Reshaping a minibinder against a Stentor coeruleus GRAM domain-containing protein

The target, a GRAM domain-containing protein from Stentor coeruleus or possibly one domain of it, had this sequence: MAFNPSLDRNFYPQLFPSEIIIIIYPNVYGSLHLENNIPIRNLGTLFLTNARLVFINQDLNKISSNFALHLNLISSEKLIQVSHTLSYFEGHTVPYGNYMPAPGMFKFEMLQDPRPLNISISNLLFQIRRTEHQARFVNKSVNTTLPPVSDNAFVDPNDPDIMYVVDQNKN

The starting binder was a helical design of 63 residues: MSRAFRKFLETMSDEEAERFLEELEERLLSLAQRAASEGDARSFEILLKMIEFVADFLKERRQ

Computed backbone of the complex, before any changes:
């Protein structure tokens, strides 16, 4: 389930194996609207990891409206610079079993400089999408850099809020 | 109403209007940052919409 991702003791996202936090943007207005569901719109913190975007409410009593978007499950993403102070990062969600049960839309409204986010997420999505293409040509033994979330991302069978990202380190 | 605000901006020179809009946006940004630090999500949302509103007028003038 994309909602209510697992948190650590400091109310940061509980990281998957080999997952690292790349960017933290506090004071973001985040929204997620899956078809036939009530829209979520809250003030909180946006985390970018090498596997997902995680939005965590500033109000720690509203954890059920926290959400995580695995990078292989987003599409049509774009950054819109509304002014020199306000930027939107928005896109669509791709359905995926019980984790992402319907298509939807996400939007993050930020007052921070959006360029670090734009650069990092563009590079990650390029790597994820290129790795899928390369795997088709070379059988999948090649990827060693960033985790290939699309081919090796799966939900924990005991906790649907946990997604494993498997690196090519097979020893 | 955006019509009334547009007519107000037309009462000043292009340079005055642009400076007014830029100053307004800076003040809205400061208020939004304060609302966020206080956990005031409703005020934050409203202030972001006001920033977007101001940004639309700045975009038109830089056409």
């Amino acid at each position: 389930m994309a909602f209510n991702p697992s948190l650590d003791r400091n109310f940061y996202p509980q990281l998957f194996p080999s997952e690292i936090i790349i960017i933290i943007y506090p004071n973001v207005y985040g929204s997620l609207h899956l078809e036939n569901n009530i829209p979520i719109r809250n003030l909180g913190t946006l985390f970018l990891t090498n596997a997902r975007l995680v939005f965590i409410n500033q109000d720690l009593n509203k954890i059920s409206s926290n959400f995580a978007l695995h990078l292989n499950l987003i599409s049509s993403e774009k950054l819109i610079q509304v002014s020199h102070t306000l930027s939107y990062f928005e896109g669509h969600t791709v359905p995926y079993g019980n984790y992402m049960p319907a298509p939807g839309m996400f939007k993050f409204e930020m007052l921070q400089d959006p360029r670090p986010l734009n650069i990092s997420i563009s590079n990650l999505l390029f790597q994820i999408r290129r790795t899928e293409h390369q795997a088709r040509f070379v059988n999948k033994s090649v990827n060693t850099t960033l985790p290939p979330v699309s081919d090796n991302a799966f939900v924990d069978p005991n906790d649907p809020d946990i997604m494993y990202v498997v690196d090519q380190n097979k020893n | 109403m955006s019509r009334a605000f547009r007519k107000f901006l037309e009462t000043m020179s292009d340079e005055e209007a642009e400076r007014f809009l830029e100053e307004l946006e800076e003040r809205l940004l400061s208020l939004a940052q304060r609302a966020a630090s206080e956990g005031d999500a409703r005020s934050f949302e409203i202030l972001l919409k006001m920033i977007e509103f101001v940004a639309d007028f700045l975009k038109e003038r830089r056409q």

The site on the target combined strand residues, including Asn27, Tyr29, Leu43, Tyr88 and Glu109, with loop residues Gln58, Leu111 and the stretch from Val82 to Leu86. The binder lay against it with its second and third helices. All structures and all effects on binding were computed with a model rather than measured. Each candidate was made from, and compared with, the best design so far, called the working design.

1. The first candidate paired E25G in helix 2 with E45D in helix 3. Binder Glu25 had hydrogen-bonded to target Ser83 and Thr85, while binder Glu45 had rested against target Tyr29 and hydrogen-bonded to it. The pair was predicted to be severely damaging and was discarded. No reliable binding position emerged. Glycine removes a side chain and can destabilize a helix, and aspartate shortens the acid's reach, so either swap could have been responsible.

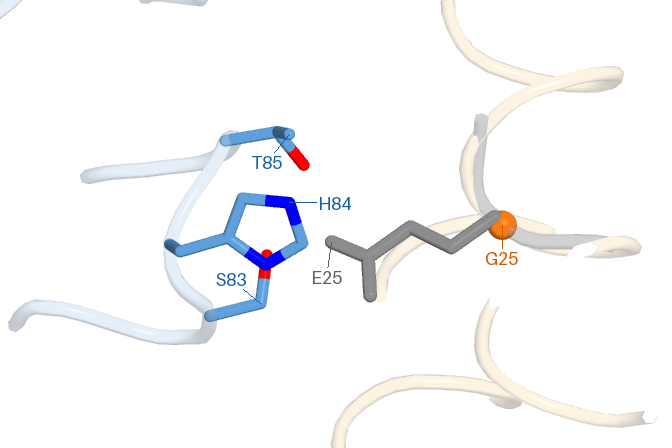
E25G overlaid on the earlier pose, with the old side chain gray, the new residue orange and target Ser83, His84 and Thr85 blue. Here and below, any dashes link polar atoms that lie close in one sampled model; the text goes by what most predictions agree on, which may be fewer bonds.

2. Next came A36Y with F44S. Binder Ala36 had sat against target Asn27 and Leu43, with a backbone hydrogen bond to target Gln58, and binder Phe44 had covered target Asn27, Tyr29, Leu43 and Leu111. These swaps were predicted to be highly damaging, and the binder could not be placed with confidence. Crowding by tyrosine and loss of the phenylalanine ring were both plausible causes, but could not be separated.

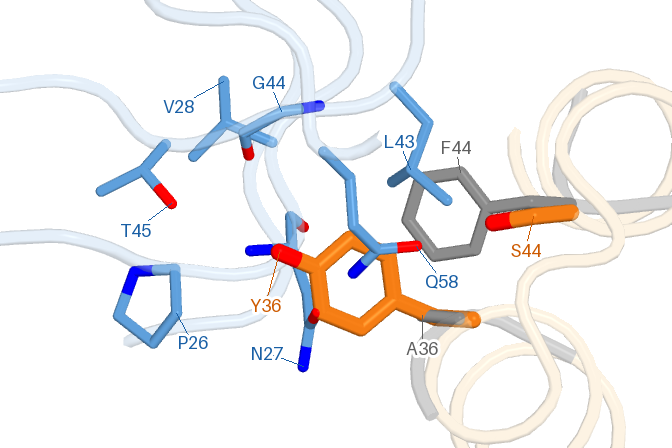
A36Y and F44S overlaid on the earlier pose, near target Asn27, Leu43 and Gln58.

3. A41W put tryptophan in helix 3, where binder Ala41 had touched target Leu43. The prediction was of a strongly damaging swap, with no dependable model of the complex. The large indole ring probably could not fit where a methyl group had been.

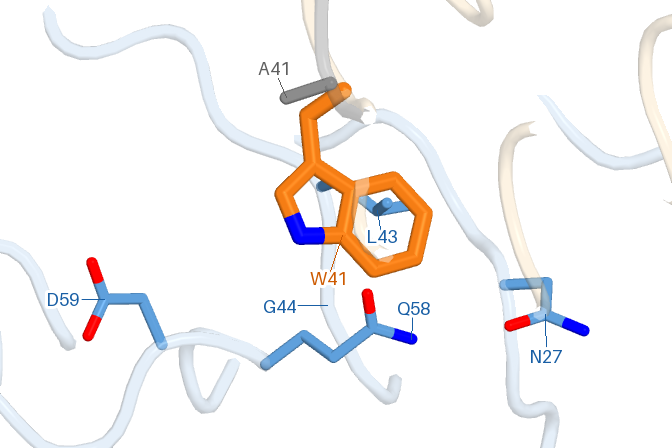
A41W superimposed on the earlier pose, beside target Asn27, Leu43 and Gln58.

4. A36L changed only binder Ala36, the neighbor of target Asn27, Leu43 and Gln58. It was predicted to be severely damaging, and left the binder's placement uncertain. Leucine can pack well against another leucine, but only if there is room, and this spot seemed to offer little.

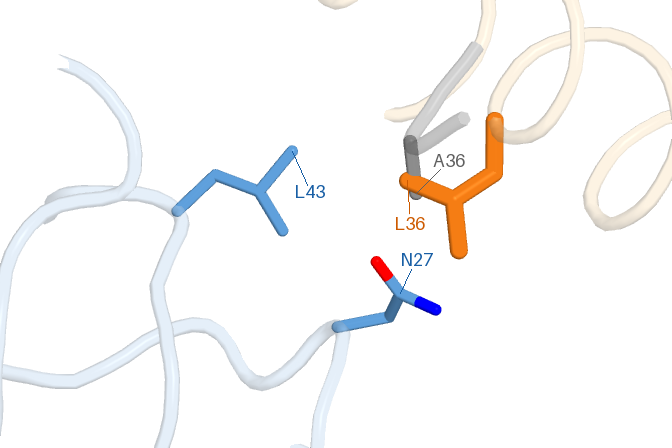
A36L with target Asn27 and Leu43.

5. With E25L, leucine replaced the binder glutamate that had hydrogen-bonded to target Ser83 and Thr85. This single swap was predicted to be very damaging, and no convincing complex formed. Leucine is roughly as large as glutamate, but its side chain cannot accept hydrogen bonds, which suggested that this hydroxyl-bearing loop preferred a polar partner.

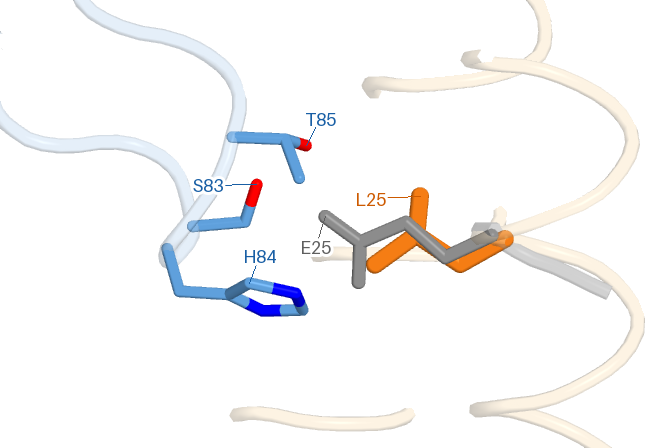
E25L overlaid on the earlier pose, facing target Ser83, His84 and Thr85.

6. E25M and Q33K were tried together in helix 2. Binder Glu25 had engaged target Ser83 and Thr85, whereas binder Gln33 had only grazed target Leu111. Computation rated the candidate severely damaging and gave it no trustworthy placement. A largely nonpolar methionine may have suited the loop as poorly as leucine, though the lysine could also have contributed.

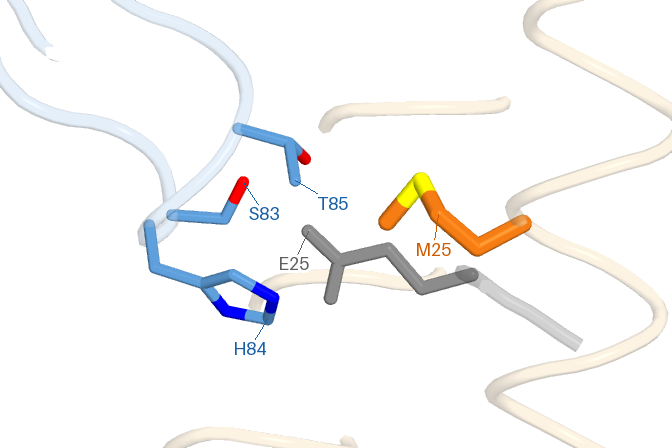
E25M beside target Ser83, His84 and Thr85.

7. This candidate combined D14P with E25D. Binder Asp14 had made no consistent target contact, while binder Glu25 had its hydrogen bonds to target Ser83 and Thr85. The pair was predicted to be tolerated, with essentially no change, so the starting binder remained the working design. Binder Pro14 also lacked a steady contact, and Asp25 merely brushed target Thr85. Keeping an acid near the loop may therefore have mattered more than keeping those exact hydrogen bonds.

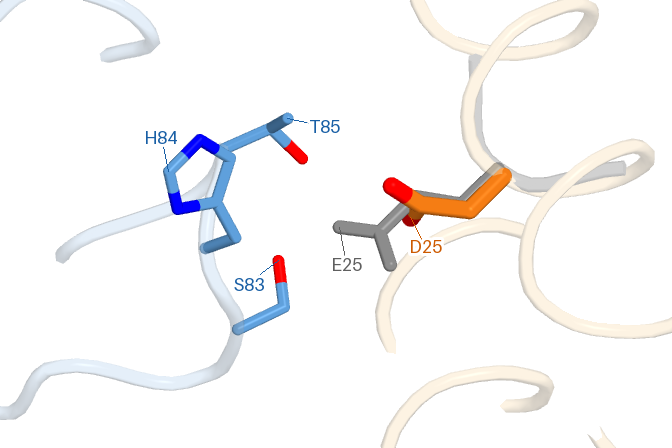
E25D near target Ser83, His84 and Thr85.

8. E25L was then joined with I51Y. Binder Glu25 had bonded to target Ser83 and Thr85, and binder Ile51, in helix 3, had leaned on target Leu86. A strongly damaging effect was predicted, without a credible bound arrangement. Because E25L had been very harmful alone, the candidate revealed little about tyrosine at position 51.

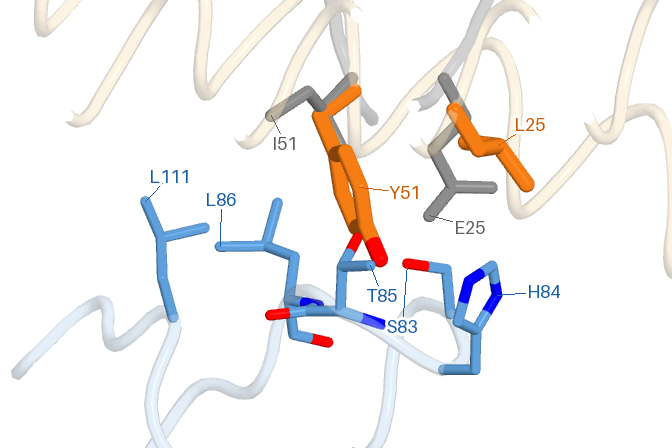
E25L and I51Y superimposed on the earlier pose, with target Ser83 through Leu86 and Leu111.

9. K49R altered binder Lys49, a helix 3 residue with no lasting target contact. The swap was predicted to be advantageous and entered the working design. Binder Arg49 formed a salt bridge with target Glu109 and a hydrogen bond to target Tyr88, while binder Glu52 stopped packing against that tyrosine. Since the charge was unchanged, the gain probably came from arginine's longer reach and broad guanidinium group.

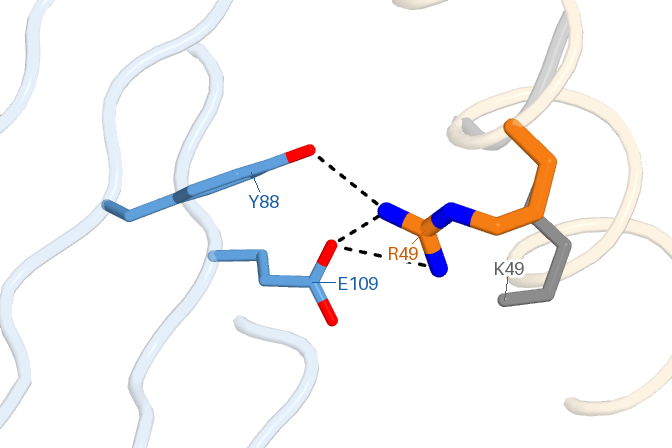
K49R with target Tyr88 and Glu109.

10. A36N offered a polar side chain in place of binder Ala36, which had nestled against target Asn27 and Leu43 and made a backbone hydrogen bond to target Gln58. Predicted to be highly damaging, it was dropped. The complex could not be modelled reliably. Both leucine and asparagine had now fared badly here as single swaps, pointing to size more than polarity as the likely problem.

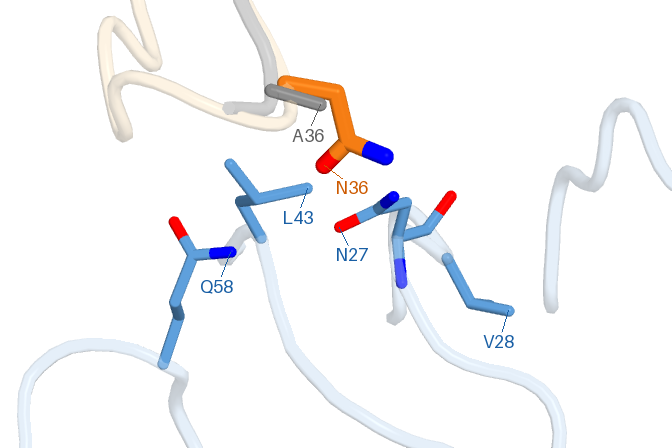
A36N overlaid on the earlier pose, among target Asn27, Val28, Leu43 and Gln58.

11. L29A shortened binder Leu29, which had lain against target Thr85 and Leu111 from helix 2. This was predicted to be advantageous and was carried forward with K49R. Binder Ala29 kept only the Thr85 contact, but binder Glu25 now packed against target Thr85 and gained hydrogen bonds to the backbone of target His84 and Thr85. Meanwhile, binder Phe44 lost touch with target Leu111, and binder Arg49 lost its hydrogen bond to target Tyr88. The smaller side chain may have let the helix settle closer to the loop.

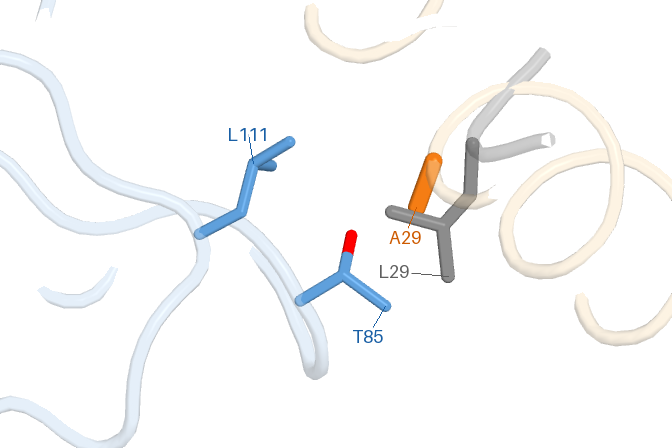
L29A with target Thr85 and Leu111.

12. E25D was paired with Q33L. Binder Glu25 had been hydrogen-bonding along target Ser83, His84 and Thr85, and binder Gln33 by now rested on target Leu111. Together the swaps were predicted to be advantageous, and both joined the working design. Binder Asp25 kept the loop contacts except the bond to the Thr85 backbone, binder Leu33 met target Leu111, and binder Phe44 lost contact with target Asn27. A better hydrophobic match between the leucines was a plausible explanation, but neither swap was tested alone.

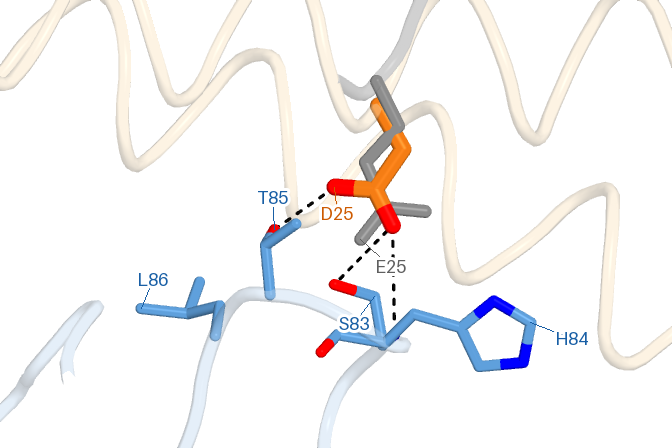
E25D alongside target Ser83, His84, Thr85 and Leu86.

13. L33V and A55Q changed binder Leu33, which had touched target Leu111, and binder Ala55 in helix 3, which had touched target Val82. The candidate was predicted to be damaging and was set aside. Binder Val33 scarcely reached target Leu111, binder Gln55 contacted target Val82 and Ser83, and binder Asp25 no longer packed against target Thr85. Valine may have been too short, or glutamine may have disturbed the fit along the loop.

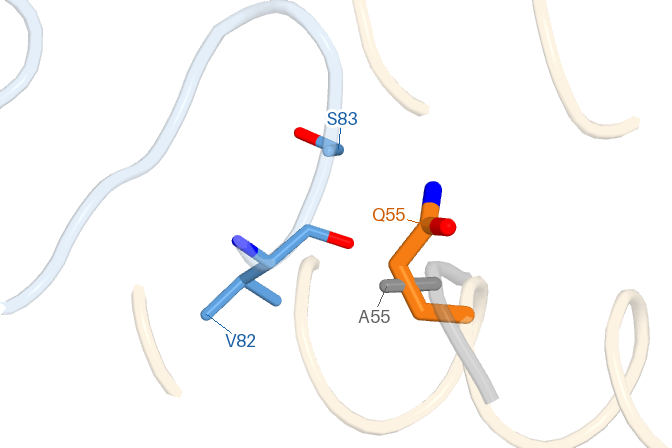
A55Q beside target Val82 and Ser83.

14. S30A removed the hydroxyl from binder Ser30, a helix 2 residue without a regular target contact. It was predicted to be tolerated but brought no clear gain, and was not kept. The alanine also stayed out of the interface, which probably explained the neutral result.

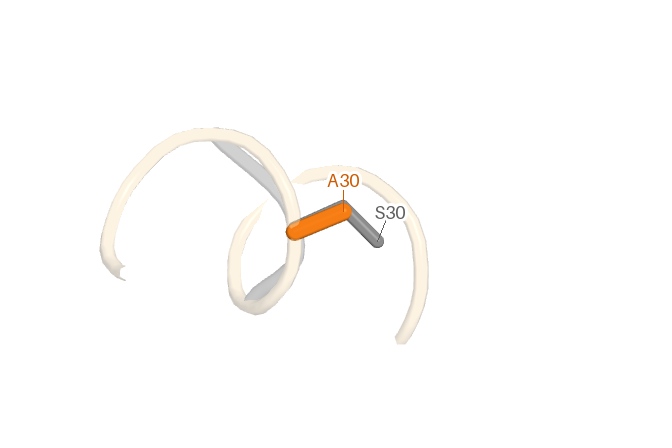
S30A, with no target residue close enough to be drawn.

15. L48I moved the side-chain branch of binder Leu48, which had contacted target Tyr29, Glu109 and Leu111 from helix 3. The prediction was that it would be tolerated with little difference, and the working design retained leucine. Binder Ile48 lay against target Leu86 instead. The contacts did not readily explain why that change of partners mattered so little.

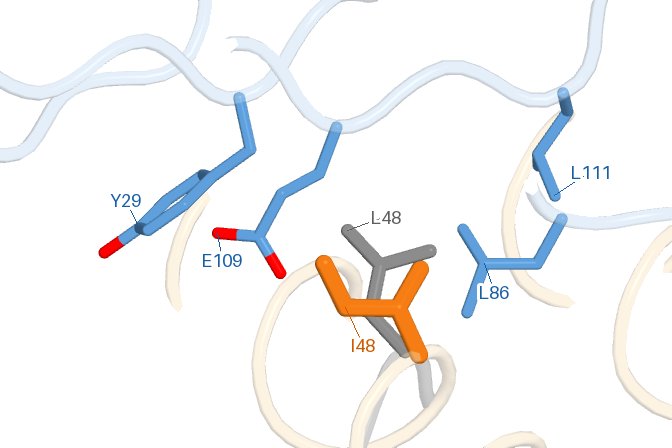
L48I among target Tyr29, Leu86, Glu109 and Leu111.

16. E38R reversed the charge of binder Glu38 in helix 2, which had no persistent contact with the target. The swap was predicted to be tolerated, leaving the design about level, and was not adopted. The arginine found no steady partner either, so charge there seemed to matter little.

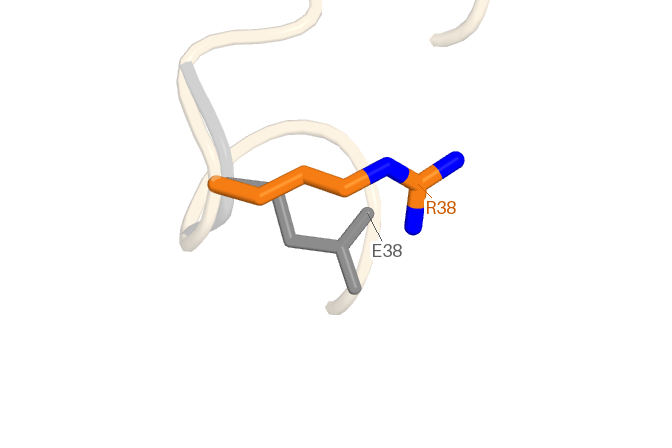
E38R, with no target residue near enough to appear.

The best design carried E25D, L29A, Q33L and K49R. It was predicted to be far better than the start, with a confidently modelled interface, and had this sequence: MSRAFRKFLETMSDEEAERFLEELDERLASLALRAASEGDARSFEILLRMIEFVADFLKERRQ

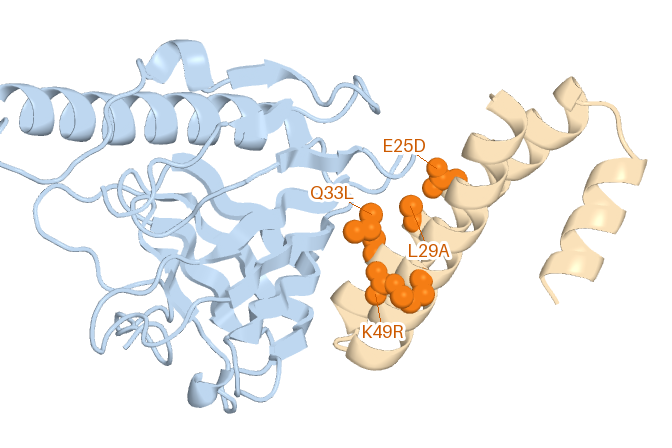
The whole final complex, with the target pale blue, the binder pale orange and the side chains that differ from the start as orange spheres.

On binder helix 2, the predictions favored an acid at position 25 facing target Ser83, His84 and Thr85, with a small alanine at 29 next to it. Leucine at 33, introduced together with Asp25, covered target Leu111, and binder Glu22 rested on target His84. Alanines at binder positions 36 and 41 suited the close approach to target Leu43.

On helix 3, the predictions favored arginine at 49, paired with target Glu109. In the final model, binder Phe44 lay against target Tyr29, Leu43 and Leu111, beside a hydrophobic position 48 that accepted leucine or isoleucine. Binder Glu45 and Glu52 hydrogen-bonded to target Tyr29 and Tyr88 respectively, although Glu52 sat close to the like charge of target Glu109. Binder Ile51 and Ala55 met target Leu86 and Val82. Positions 44, 45, 51, 52 and 55 were never varied alone, so their preferences remained less certain.

The predictions argued most clearly against enlarging binder Ala36, placing a bulky ring at 41, or giving up the acid at 25 for a nonpolar residue.